# Substitutions in a minibinder against an IclR family transcriptional regulator

The target, an IclR family transcriptional regulator from Amycolatopsis: MKADEDGSVRSVLRAFDLLALFTEHRRTWAVKDLTTASGLAKTTVLRLVATCEQRGLLWTRPDGRITVGPGMLRWAQLANTAWQLPEPVRQVLRELARECRETVNLYVRSTAVLVCVAQQEGPLAIRHVGRVGDELPLGFGAAGRVLDGAEGAAVSHGEPEPGASSVAAPVHDGDGRLLAALAITGPSSRFGPGEVAAFTEALAAASVRISQIGLATRAE

The starting binder, 88 residues long: MSKEELEKKKYKVEKKAGKAKNKGQDLLEQPMSEKVAKKIEKQMKELEEILEDEVLQKQEKQLYRLLLFVYYPLKRKLRRYRKRKRRQ

Predicted structure:
């Protein structure tokens, strides 16, 4: 039933999109605001919320507002264990961020989505803050173009967010398969041609080091 | 801008974004044809206008990102369709 060759299960996608509205900046929602933001009928939102509550993914507070449910804790703990990168890779990221003085992110591709699996914040007060677990669509931004098959490094301005620029490079395995995209991201004002050229060189060197180490969790 | 004016603008952009997201999702589920491709082009133009809205970008960042997850798959679906038609 749910295994149509190229079809998604619409009600499941709607539930995931509803969950995605909950963030650190907007942790609770009234039902009316969920209906407005989702574009779904109120009865559909109520059914999706109730379904998510049956699995502990959402929780209705006594005041009627909805928040993420405690069942999410199990998922968070499992994901943190499963996606713990080798310490030598984390060291490469720290060294790159220190050298470039900008935030460094490592993205992997899951079908049509990029997921940040590691990040090292840059040292400056005004900086890009990309969090582990953040998702971007394939083709979006420098990292999205790299993971969509761009040859070599890519540069973006105004992506992944307005006012930000990014340079990204591919990371391959020993067989030449694309494993990840390594990105440097920060305020566009610090991404002039000279900075972009330097970041591109630094990314190339770091990508080779990560490629030699590999991303397998067992390699720790 | 007053607090009341900002809340009005946030509501308007949330409503527009929600409708556009739902329409775009419906199009992603339809088999490609020239008729659907033209609908996707029209919907992509609408999404592009919404994505440029500063209130959305600054005040509704997660909704902005959710629209990207409709826009980019539509763009990809259209690109693959056009590529197949040219090869034939």
């Amino acid at each position: 039933m749910k295994a149509d060759e190229d079809g998604s299960v619409r009600s499941v996608l709607r539930a995931f999109d509803l969950l995605a509205l909950f963030t650190e900046h907007r942790r609770t929602w009234a039902v009316k605001d969920l209906t407005t933001a989702s574009g779904l009928a109120k009865t559909t939102v109520l059914r999706l919320v109730a379904t998510c509550e049956q699995r502990g993914l959402l929780w209705t507070r006594p005041d009627g507002r909805i928040t993420v449910g405690p069942g999410m804790l199990r998922w968070a703990q499992l994901a943190n264990t499963a996606w713990q990168l080798p310490e030598p890779v984390r060291q490469v990221l720290r060294e790159l961020a220190r050298e470039c003085r900008e935030t460094v992110n490592l993205y992997v591709r899951s079908t049509a989505v990029l997921v940040c699996v590691a990040q090292q914040e840059g040292p400056l007060a005004i900086r890009h803050v990309g969090r582990v677990g953040d998702e971007l669509p394939l083709g979006f931004g420098a990292a999205g173009r790299v993971l969509d098959g761009a040859e070599g490094a890519a540069v973006s301005h105004g992506e992944p967010e307005p006012g930000a620029s990014s340079v990204a490079a591919p990371v391959h395995d020993g067989d030449g398969r694309l494993l990840a995209a390594l990105a440097i991201t920060g305020p566009s004002s610090r991404f002039g041609p000279g900075e972009v050229a330097a970041f591109t060189e630094a990314l190339a060197a770091a990508s080779v080091r990560i490629s030699q180490i590999g991303l397998a969790t067992r390699a720790e | 801008m007053s607090k009341e004016e900002l809340e009005k603008k946030k509501y308007k952009v949330e409503k527009k974004a929600g409708k556009a997201k739902n329409k775009g999702q419906d199009l992603l589920e339809q088999p490609m044809s020239e008729k659907v491709a033209k609908k996707i082009e029209k919907q992509m133009k609408e999404l592009e206008e919404i994505l440029e809205d500063e209130v959305l970008q600054k005040q509704e960042k997660q909704l902005y990102r959710l629209l990207l997850f409709v826009y980019y798959p539509l763009k990809r679906k259209l690109r693959r369709y056009r590529k197949r038609k040219r090869r034939q």

Binder helix 1 faces a largely polar part of the site, including target R10, D17, R26 and T36. Binder helix 4 covers a more hydrophobic patch, including target A20, L21, V113, P137 and F140.

All structures and outcomes here are computed predictions, untested by experiment. Each round modifies the reference, the best design so far.

## Round 1: K21->M/Q43->E

Q: Binder K21 forms a salt bridge with target D17 and touches S38, while binder Q43 has no steady target contact. Is K21->M/Q43->E worth pursuing for binding?

A: Not for predicted binding, which is about unchanged, so the starting design remains the reference. M21 still touches target S38 but loses the bridge. Binder N22 and E60 also lose polar contacts, perhaps offset by a new bridge from binder D26 to target R14.

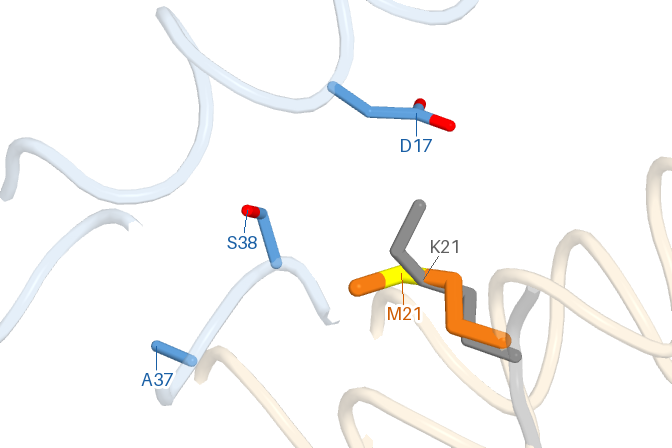
K21->M beside target D17 and S38, with the old side chain gray, the new one orange and target residues blue. The close-ups each come from a single predicted structure, whose polar contacts are dashed; the text counts only contacts that most of the models share.

## Round 2: E14->Q/E60->W

Q: Binder E14 and E60 both pair with target R26. Which bin fits E14->Q/E60->W: stronger binder, weaker binder or no change?

A: No change is predicted, and neither substitution is kept. Q14 hydrogen-bonds to the backbone of target D33 and touches T36 and A37, while W60 lies against target R26 and W29. These contacts may compensate for the two lost salt bridges.

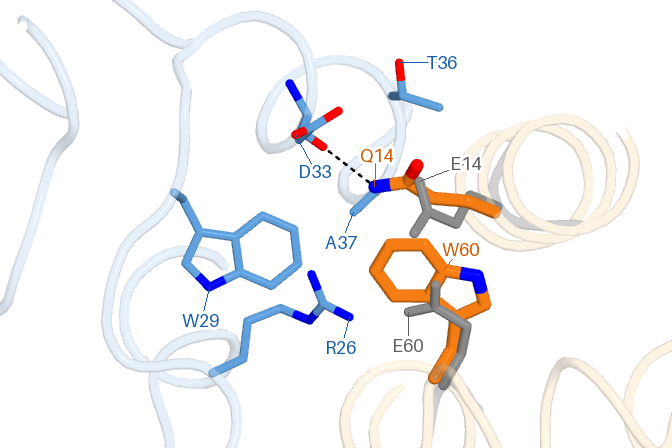
E14->Q/E60->W with target R26, W29, D33, T36 and A37.

## Round 3: E14->L/K15->S

Q: Binder E14 bridges to target R26, and binder K15 rests on target T36. Is E14->L/K15->S a weaker or stronger partner?

A: Apparently neither, by prediction, so the reference stands. L14 meets target T36 and A37, while S15 only grazes T36. Nonpolar packing seems able to replace the charge pair at position 14.

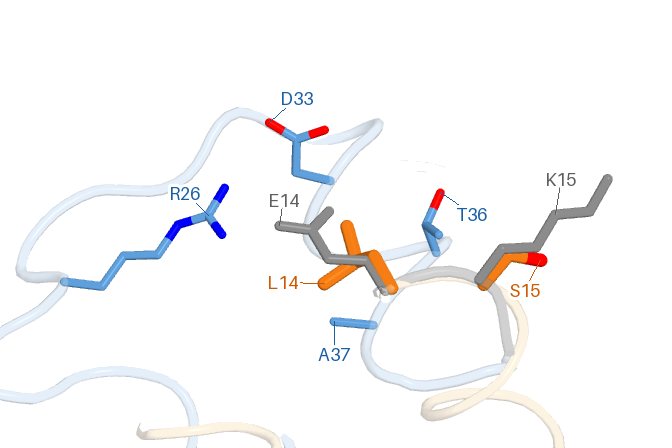
E14->L/K15->S with target R26, T36 and A37.

## Round 4: D26->L

Q: Binder D26 forms a salt bridge with target R10. Would D26->L help or hurt the interaction?

A: Neither, really, in the model, and it is dropped. L26 scarcely reaches R10, and binder N22 loses its hydrogen bond there. The bridge seems dispensable, perhaps because binder E29 also pairs with that arginine.

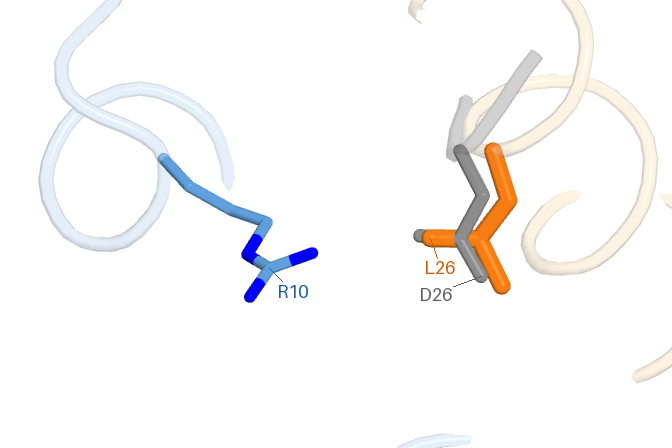
D26->L beside target R10.

## Round 5: N22->E/E29->R

Q: Binder N22 hydrogen-bonds to target R10, and binder E29 lies against it in a salt bridge. Is N22->E/E29->R worth pursuing?

A: Yes, it is predicted to bind better and becomes the reference. E22 bridges to target R10 and R14 and touches G39 and L40. R29 contacts target D4 and R10, despite sharing the latter's charge. Binder K21 gains a hydrogen bond to the backbone of target S38. Pairing glutamate with two arginines plausibly drives the gain, but neither substitution is tested alone.

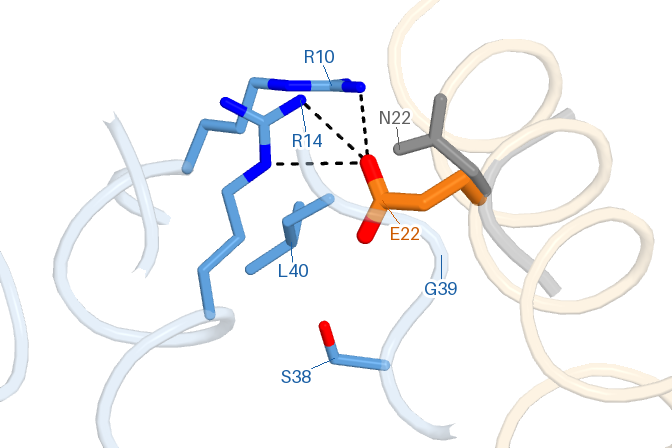
N22->E with target R10, R14, G39 and L40.

## Round 6: K21->M

Q: Binder K21 now engages both target D17 and the S38 backbone. Does K21->M sort as stronger, weaker or unchanged?

A: Weaker, by prediction, so K21 stays. Methionine touches target S38 but makes neither polar bond, and binder E22 loses its packing against target G39 and L40. The contrast with round 1 suggests that lysine matters more in this reference, although that round also changed binder Q43.

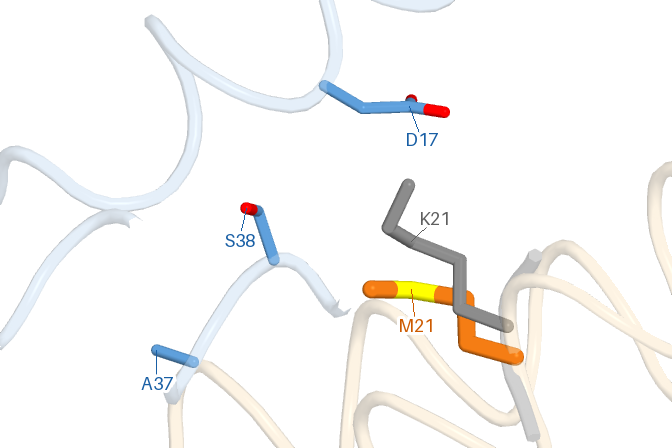
K21->M with target D17, A37 and S38.

## Round 7: E14->K

Q: Binder E14 pairs with target R26. Does E14->K make a weaker or stronger partner?

A: Far weaker, the prediction suggests, and it is discarded. The binder can no longer be placed reliably. Since glutamine and leucine are tolerated here in earlier rounds, repulsion from target R26 is a likelier cause than the missing bridge.

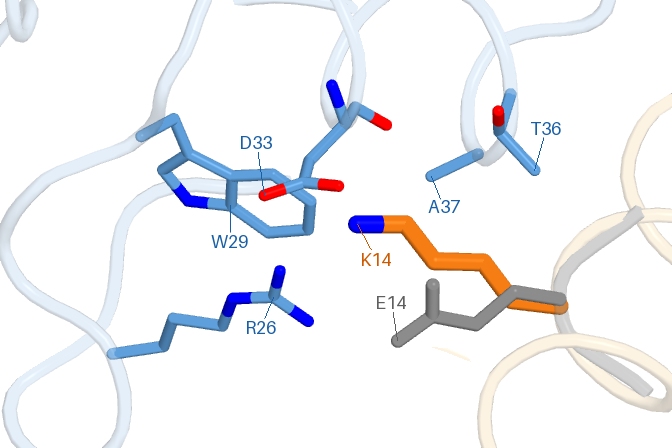
E14->K laid onto the reference pose, near target R26, D33 and T36.

## Round 8: F69->W

Q: Binder F69 sits against target V113, E135, L136 and P137. Would F69->W help or hurt?

A: It hurts predicted binding and is not kept. W69 retains the other contacts but loses target P137. The larger ring system probably fits this patch less well.

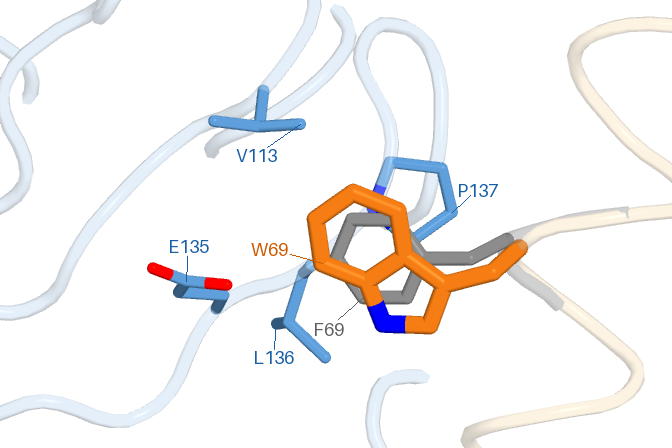
F69->W with target V113, E135, L136 and P137.

## Round 9: E22->D/Y64->R

Q: Binder E22 bridges to target R10 and R14, while binder Y64 brushes target F140 and P160. Is E22->D/Y64->R worth pursuing?

A: No, it is predicted to bind far worse, and the reference holds. The pose is too uncertain to give contacts. Aspartate may be too short to reach both arginines, or R64 may suit its nonpolar neighbours poorly; the effects cannot be separated.

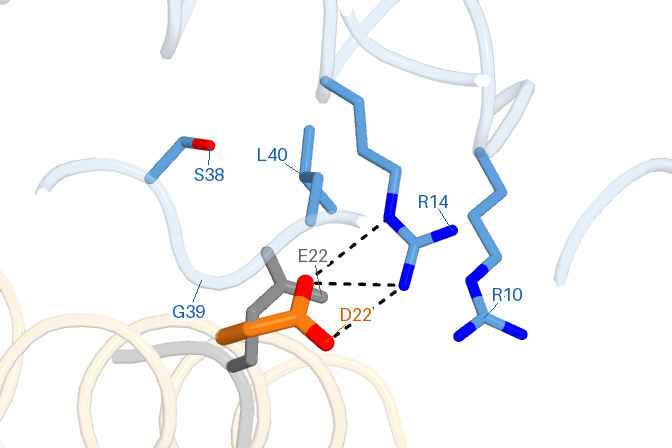
E22->D with target R10, R14, G39 and L40.

## Round 10: Y11->H

Q: Binder Y11 leans on target T36. Where does Y11->H belong: stronger, weaker or no change?

A: Much weaker in the model, so Y11 stays. No dependable binding arrangement emerges. The smaller, more polar histidine ring may fail to reproduce tyrosine's packing.

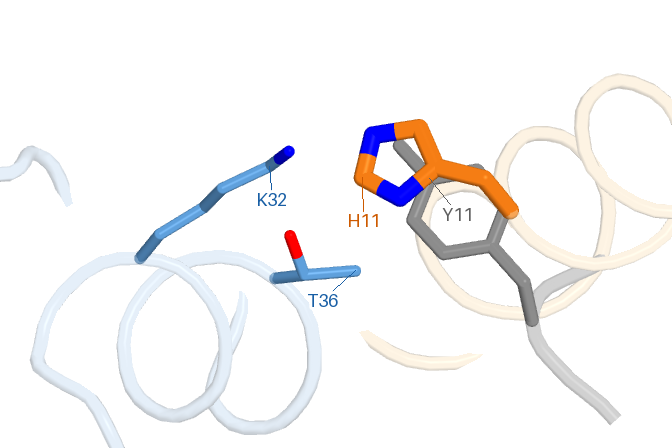
Y11->H with target K32 and T36.

## Round 11: Y11->T

Q: Y11->T puts a short, branched side chain where the binder's tyrosine meets target T36. Is this a weaker or stronger partner?

A: Far weaker, it appears from the prediction, and it too is dropped. Placement is again uncertain. Both replacements suggest that tyrosine's large ring matters, though its modest contact does not explain such large losses.

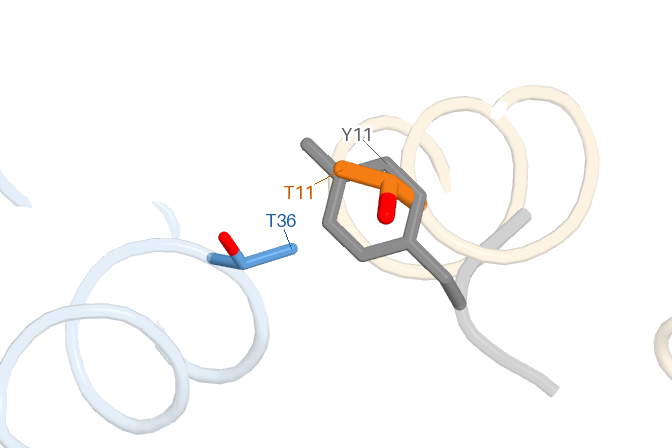
Y11->T beside target T36.

## Round 12: L28->M/L63->F

Q: Binder L28 skims target D4, and binder L63 rests against target L21. Would L28->M/L63->F help or hurt?

A: It hurts modelled binding greatly, and both leucines stay. The model settles on no trustworthy pose. Phenylalanine might crowd target L21, but the substitution at binder position 28 could also contribute.

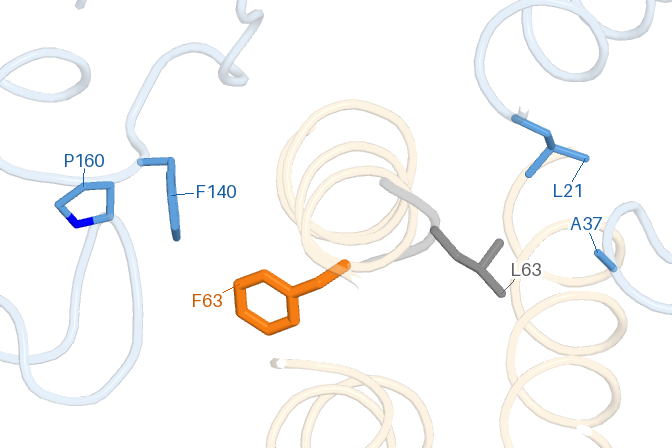
L63->F laid onto the reference pose, near target L21, A37, F140 and P160.

## Round 13: F69->M

Q: Binder F69 contacts target V113, E135, L136 and P137. Is F69->M worth pursuing?

A: Yes, computed binding improves, making this the reference. M69 reaches the same residues, and binder L66 shifts from target D17 to A20. A flexible chain probably conforms to this patch better than the rigid rings of phenylalanine or tryptophan.

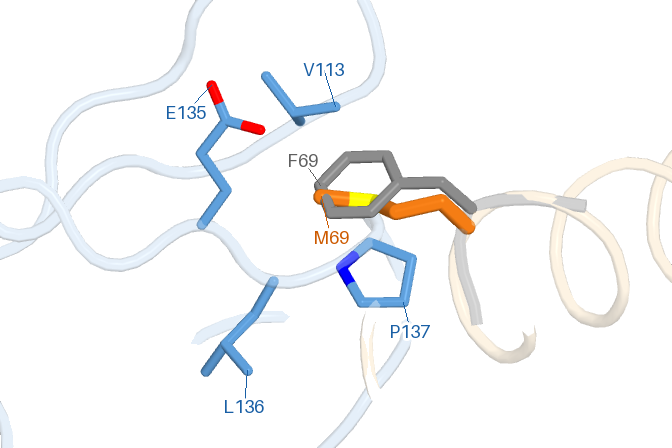
F69->M with target V113, E135, L136 and P137.

## Round 14: P31->S/E60->D

Q: In the binder's loops, P31 grazes target E5 and E60 bridges to target R26. Which bin takes P31->S/E60->D: stronger, weaker or no change?

A: No change is expected, so neither is kept. S31 still grazes target E5. The shorter D60 loses the bridge, and binder K10 lies near the like-charged target R26. As in round 2, this bridge appears optional.

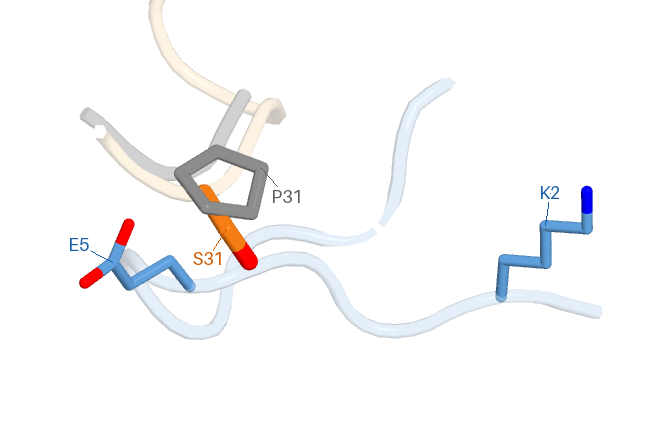
P31->S with target K2 and E5.

## Round 15: L66->M

Q: Binder L66 lies against target A20 and L21. Does L66->M make a weaker or stronger partner?

A: Stronger, the model indicates, and it becomes the reference. M66 keeps both contacts and adds target D17. Binder K21 also packs against D17, and binder E22 gains a backbone hydrogen bond with target R10. Methionine's longer reach may help both helices seat closely.

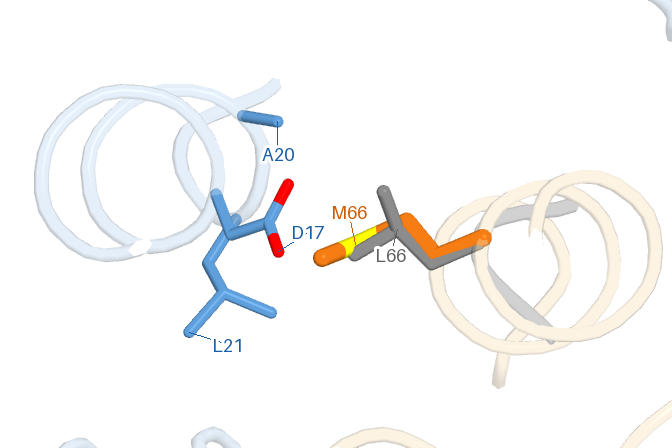
L66->M with target D17, A20 and L21.

## The final design and what the target wants

The best design carries N22->E/E29->R/L66->M/F69->M and is predicted to bind far better than the start: MSKEELEKKKYKVEKKAGKAKEKGQDLLRQPMSEKVAKKIEKQMKELEEILEDEVLQKQEKQLYRMLLMVYYPLKRKLRRYRKRKRRQ

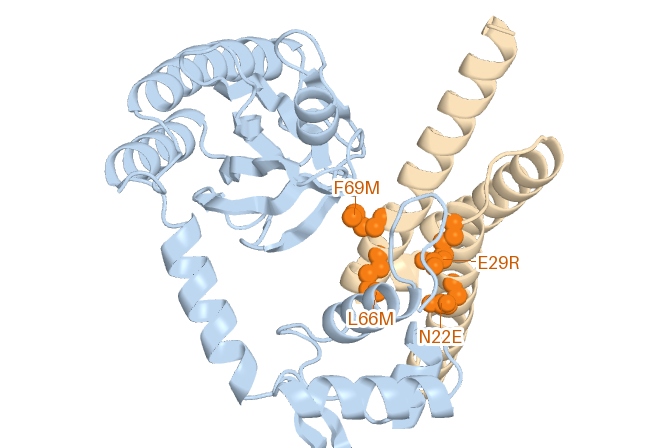
The final complex, with the target pale blue, the binder pale orange and side chains that differ from the start as orange spheres.

On binder helix 1, the predictions favor glutamate at 22 facing target R10 and R14, introduced together with arginine at 29 near target D4. Alongside these, they favor lysine at 21 for target D17 and S38, and tyrosine at 11 against target T36.

On helix 4, they favor flexible, hydrophobic methionines: at 66 over target D17, A20 and L21, and at 69 over target V113, L136 and P137. Binder R65, L68, Y72 and R76 also contact the target but are never varied.

The salt bridges from binder positions 14, 26 and 60 appear replaceable where tested. The predictions argue against lysine at 14, smaller polar residues at 11 and tryptophan at 69, as well as the pairs E22->D/Y64->R and L28->M/L63->F.